The starting design is a 65-residue minibinder set against a transglycosylase SLT domain-containing protein from Acetobacteraceae.

Target sequence, possibly a single domain of that protein: MAVAYASCMIFVASLYHLPPRVLPAILGVENGRNGMVRHNSNGTDDLGVMQVNTLWLGPIAQFTHATPQSVYRNLLTEPCYNISAAGAIMRLYLNESHGDLMRAVGNYHSHTIALNLAYQQRVLGAARLLFQNGGH

Starting binder: QKLKPFTKEEVGQLFLVQERLIELMAEDGVETEPSEAQAARYEKILLAMPGLTENAKLTLRHLFA

This is the structural model for those sequences.
């Protein structure tokens, strides 16, 4: 699975003008798998490879003129669809943060500042490991 | 020509582009890297998708250059 994801992540990062290590680093922190569902205490779920939150079902359905049910299914079962959603989310968070990449990375996990900052440090650690193994 | 931050609409259009590319690669049985001929065909099809802004088209051309 890792090799197939590399091509998809490279293309999605280029498509959305993301640094090439951001999506692989998030994958390393999230440790998601195709078909994986993690249940959150607030009634949402995190889905698939990049652990995309179900709060995004509506916005993605709107962006793509699809149903939330179809989006759910694709996020859960289609790895590159899931990665594309994570890329789109990161682009929207970059717009929200006015280009502040690390703030946007933290927002992928939480807008609560303490959780945001902790997540940023985890993603930075994962990115350093990727730099050692395959650099971009 | 300068690349600008994508609008919300452009983010959605680029999502549809990637979804279409995944379909094209699946139809050809491509798992990782398409041939030069396949990539050229994909670029032509993707650039023809309706509603793409000039910024989105420039992005696509750079990706397939």

Every structure and binding outcome here is computed, and nothing has been measured.

The binder lays its first helix across a mostly helical surface, with V11, L14 and F15 gathered around target Y16. Its third helix rests on target F11, S14 and L15, and its opening loop reaches target H17. Residues belong to the binder unless marked as the target's. Each round alters the template, meaning the best design so far, and only an improvement replaces it.

Round 1 tries F15→W in the first helix, where F15 sits among target I60, T64, Y81, S84 and A85. Probably, the prediction says, this leaves the binder holding the target less tightly. The variant has no reliable placement, so its contacts cannot be read, but the indole may be too large for the pocket.

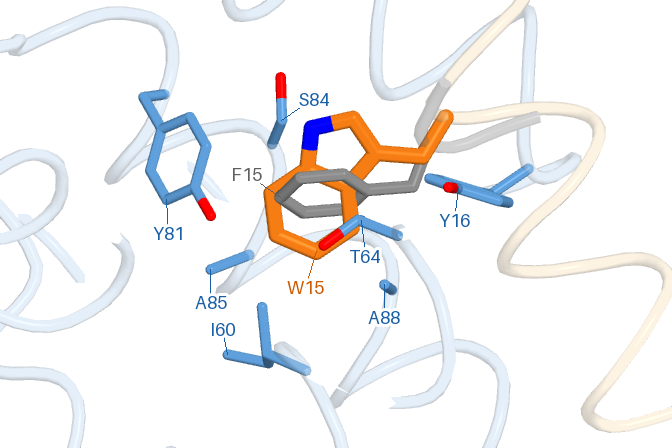
F15→W, with the old side chain gray, the new one orange, and target residues including I60, Y81 and A85 blue. Dashes in these pictures mark polar contacts in a single prediction; the discussion ignores those that don't recur across predictions.

Round 2 pairs F15→Y, in that same pocket, with K8→V, earlier in the helix, where the lysine touches target F63. The binder with both is predicted to underperform the template. Again no dependable pose emerges. Burying a hydroxyl could be costly, though the valine may share the blame.

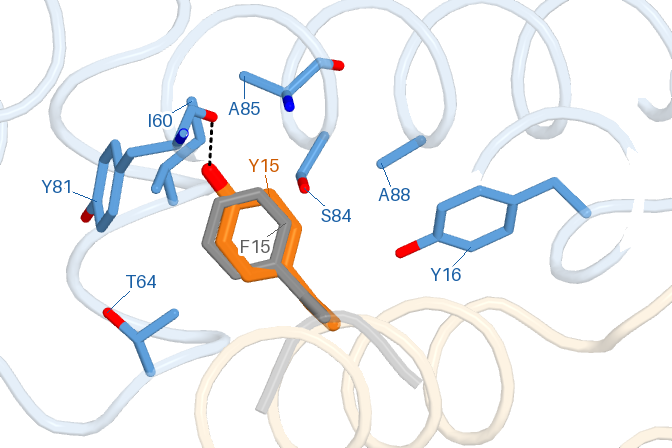
F15→Y among target Y16, I60, T64 and Y81.

Round 3 makes F6→P in the opening loop. F6 lies against target Y16, H17 and R91, with a backbone hydrogen bond to target N95. The variant is a stronger predicted binder and becomes the template. Proline keeps all those contacts, while L3 leaves target H17, so contacts do not explain the gain. Proline's restricted backbone may hold the loop in a suitable shape.

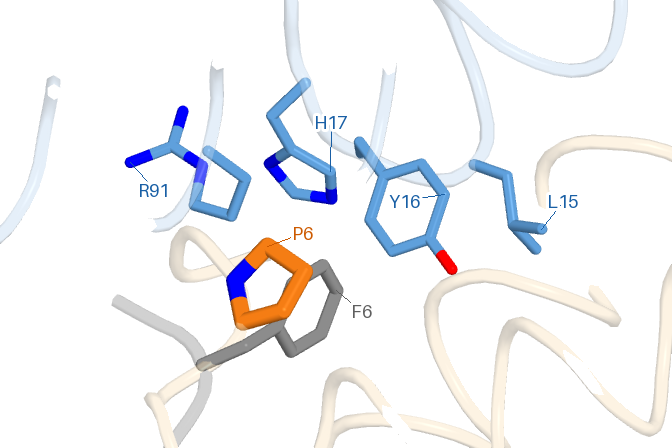
F6→P beside target Y16, H17 and R91.

Round 4 tests V11→I in the first helix, where valine nestles against target Y16, A88, R91 and L92. In this model, the substitution appears to leave the binder worse at binding. Isoleucine keeps the same partners, but Q18 loses touch with target V12. Perhaps the extra carbon crowds a snug site and shifts the helix.

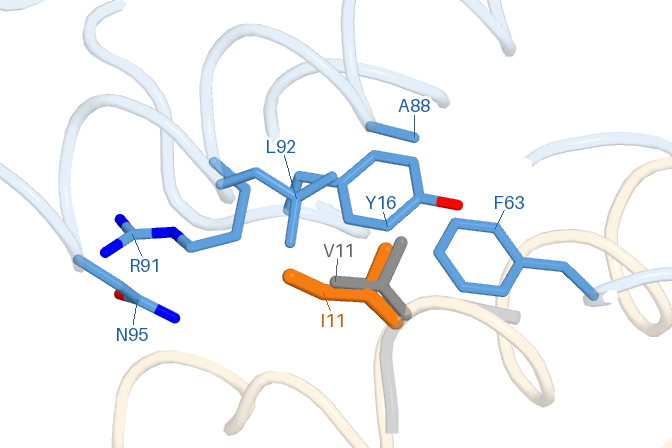
V11→I against target Y16, A88, R91 and L92.

Round 5 evaluates L16→Y and T59→V. In the first helix L16 touches target T64, while T59 in the third rests on target L15 and hydrogen-bonds to target H17. This binder is computed to bind far more weakly than the template. The tyrosine adds target H65, and the valine keeps target L15 but has no hydroxyl for the hydrogen bond. V11 also loses its backbone bond to target Y16. These lost bonds may outweigh a new one from Q18 to target S84, although neither substitution is tested alone.

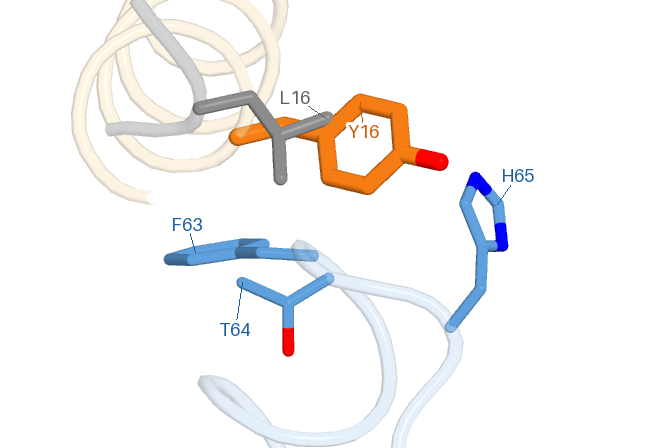
L16→Y near target F63, T64 and H65.

Round 6 returns with F15→V to the ring held among target I60, Y81 and their neighbors. Applied to the template, it yields a much looser binder in the prediction. Valine keeps the backbone bond to target Y16 but gives up the pocket, leaning only on target F63. Since tryptophan and the tyrosine-containing variant also fare poorly, phenylalanine seems to offer the size and nonpolar character this pocket prefers.

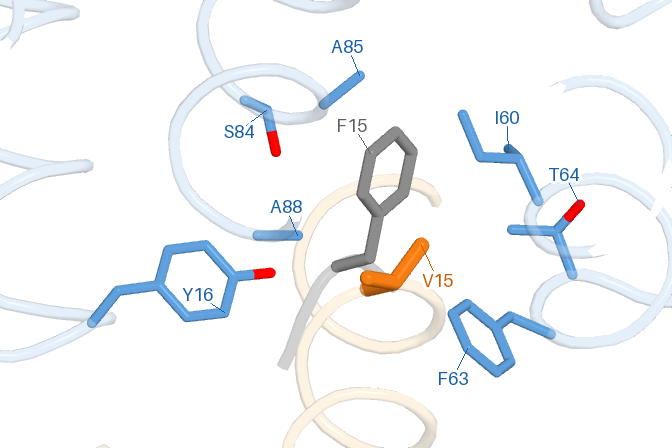
F15→V with target Y16, I60, F63 and T64.

Round 7 combines G12→I and L14→K in the first helix. G12 just grazes target F63, and L14 lies on target L15 and Y16. The pair probably leaves the binder gripping far less tightly, as modelled. No trustworthy pose results. A charge on a nonpolar patch, or a branched side chain where there was none, could each be responsible.

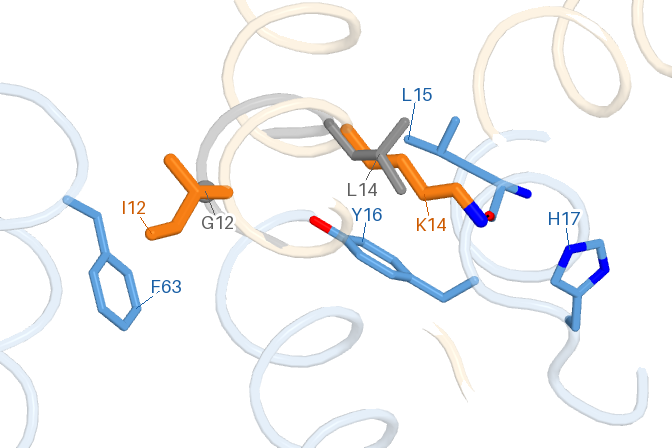
L14→K and G12→I near target L15, Y16 and F63.

Round 8 brings T32→D and L63→A. The loop residue T32 scarcely reaches target S7, while L63 in the third helix contacts target F11, S14 and L15. The binder with these substitutions is predicted to outbind the template by a wide margin, and both carry forward. D32 hydrogen-bonds to target S7, and A63 retains target F11. Elsewhere Q18 bonds to target S84, I22 reaches target Y81, and L3 regains target H17. The aspartate may anchor the loop, or the smaller alanine may let the helices settle, but their contributions cannot be separated.

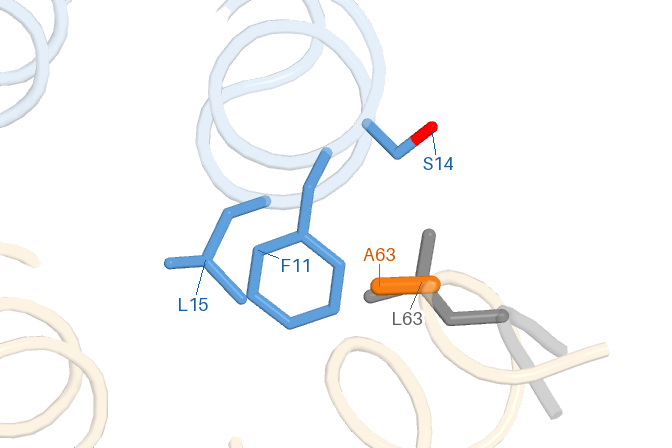
L63→A opposite target F11, S14 and L15.

Round 9 tries K8→L, at a lysine that now rests on target L92. The variant is a weaker predicted binder than the template. Leucine contacts target F63 instead, which suggests that trading away target L92 is unhelpful, or that this position prefers a polar tip.

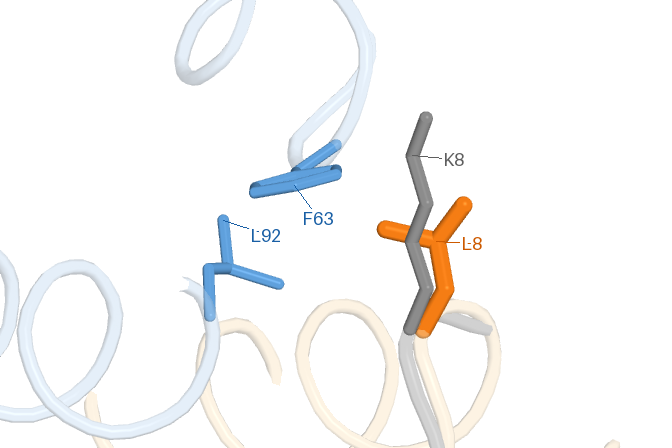
K8→L with target F63 and L92.

Round 10 makes L16→Q, replacing the leucine against target T64. In this model, the binder appears no better or worse at binding, so L16 stays. Glutamine hydrogen-bonds to the backbone of target F63, a residue V11 now touches too. These gains plausibly offset the lost leucine contact.

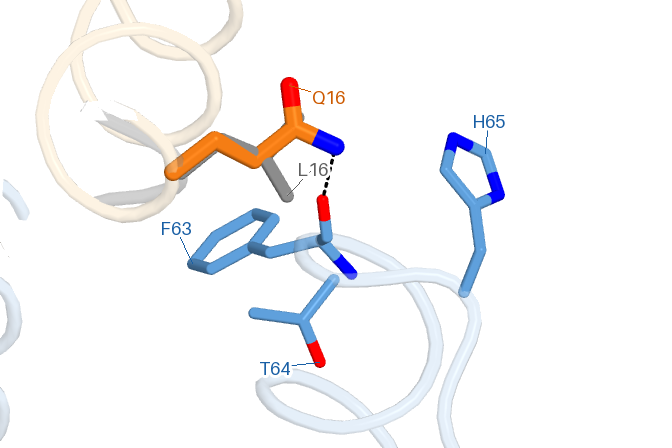
L16→Q alongside target F63, T64 and H65.

Round 11 evaluates Q18→M in the first helix, where glutamine touches target F11 and hydrogen-bonds to target S84. This binder is expected to bind more strongly and becomes the template. Methionine forfeits the bond but fits against target F11, V12, L15 and S84. A flexible, nonpolar chain likely suits these largely greasy surroundings better than an amide does.

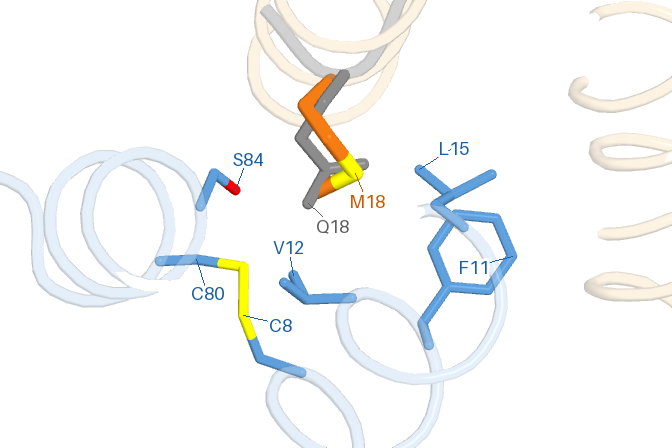
Q18→M among target F11, V12, L15 and S84.

Round 12 alters the third helix with L60→H and A63→V. L60 only brushes target F11 and L15, while A63 now sits against both. Applied together, the substitutions yield a far looser predicted binder, which cannot be placed with confidence. Histidine may disturb the helix's nonpolar packing, and valine, being branched near the backbone, is a poorer helix former than alanine. Either could matter.

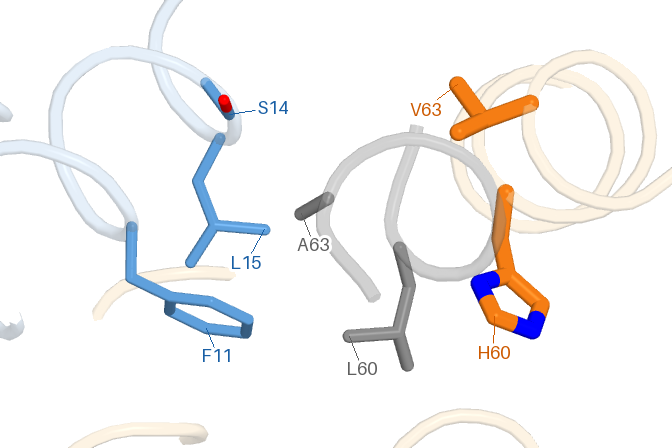
A63→V and L60→H, laid onto the earlier design's pose, near target F11, S14 and L15.

Round 13 couples L3→D, at the loop leucine touching target H17, with G12→A, at the glycine skimming target F63. Predicted binding is probably just as tight as before, and the template stands. D3 hydrogen-bonds to target H17, P5 also meets that histidine, and A12 settles against target F63. Added contacts evidently need not bring a net gain.

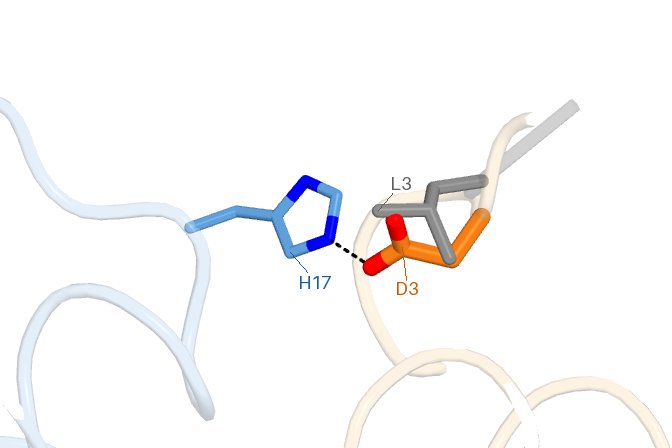
L3→D next to target H17.

Round 14 tests L14→F and A63→E. L14 touches target L15 and Y16, and A63 touches target F11 and L15. The binder with this pair is computed to underperform the template badly. Both positions keep their partners, and E63 adds a hydrogen bond to target S14, but L3 loses target H17 and V11 loses target F63. The cost may come from a charge beside nonpolar residues or from the bulkier ring.

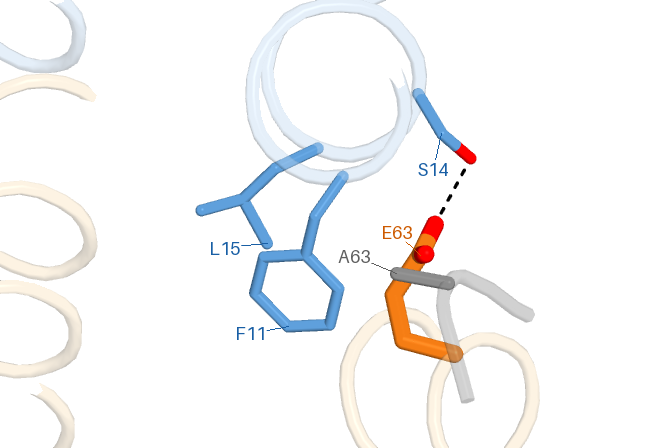
A63→E facing target F11, S14 and L15.

Round 15 introduces K8→E and L60→I, where K8 leans on target L92 and L60 lightly meets target F11 and L15. The variant is essentially no different from the template in predicted binding and is not kept. E8 still touches target L92, and I60 grazes target L15. Tolerance of the reversed charge suggests that position 8 does not depend on being positive.

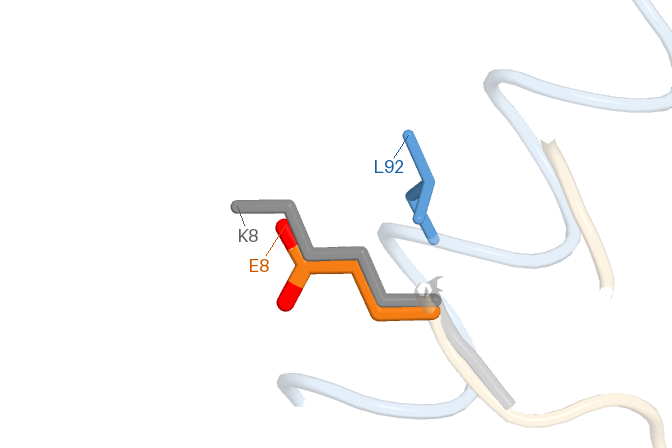
K8→E beside target L92.

Round 16 makes D32→L and F64→A. D32 hydrogen-bonds to target S7, and F64 in the third helix lies against target F11. In this model, the pair appears to leave the binder far worse at binding. Each new side chain makes only glancing contact with the old partner. Losing the hydrogen bond, the aromatic packing or both is the likely cause.

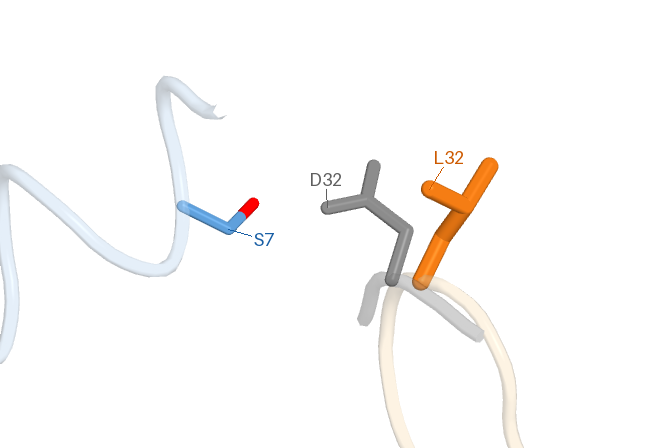
D32→L near target S7.

The best design overall is the template from round 11, carrying F6→P, Q18→M, T32→D and L63→A. Its interface is confidently modelled, and its predicted binding is far better than that of the start.

Final binder: QKLKPPTKEEVGQLFLVMERLIELMAEDGVEDEPSEAQAARYEKILLAMPGLTENAKLTLRHAFA

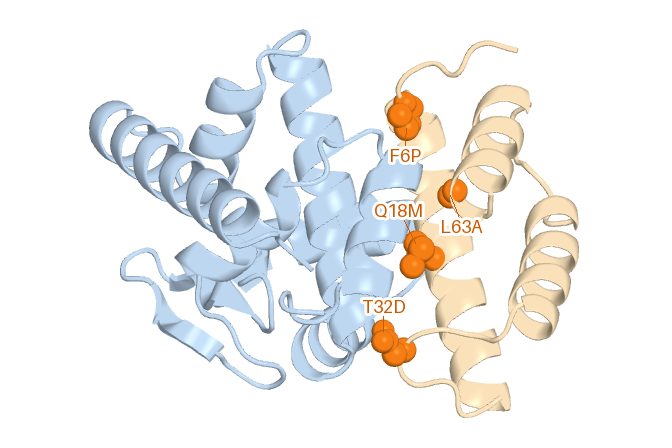
The final complex, with the target pale blue, the binder pale orange, and side chains that differ from the start as orange spheres.

The predictions favor a binder whose first helix presents a closely fitted nonpolar face. That means valine at 11 beside target Y16 and L92, phenylalanine at 15 in the pocket by target I60 and Y81, and methionine at 18 against target F11, V12 and L15, with proline at 6 in the preceding loop. Paired substitutions give less certain support for leucine at 14, a small alanine at 63, an aromatic ring at 64, and hydrogen bonds from D32 to target S7 and from T59 to target H17. Positions 3, 8 and 16 appear to accept polar side chains. The predictions argue against resizing F15, enlarging V11 or putting leucine at 8, and more tentatively against placing charge at 14 or 63, next to the nonpolar patch around target L15.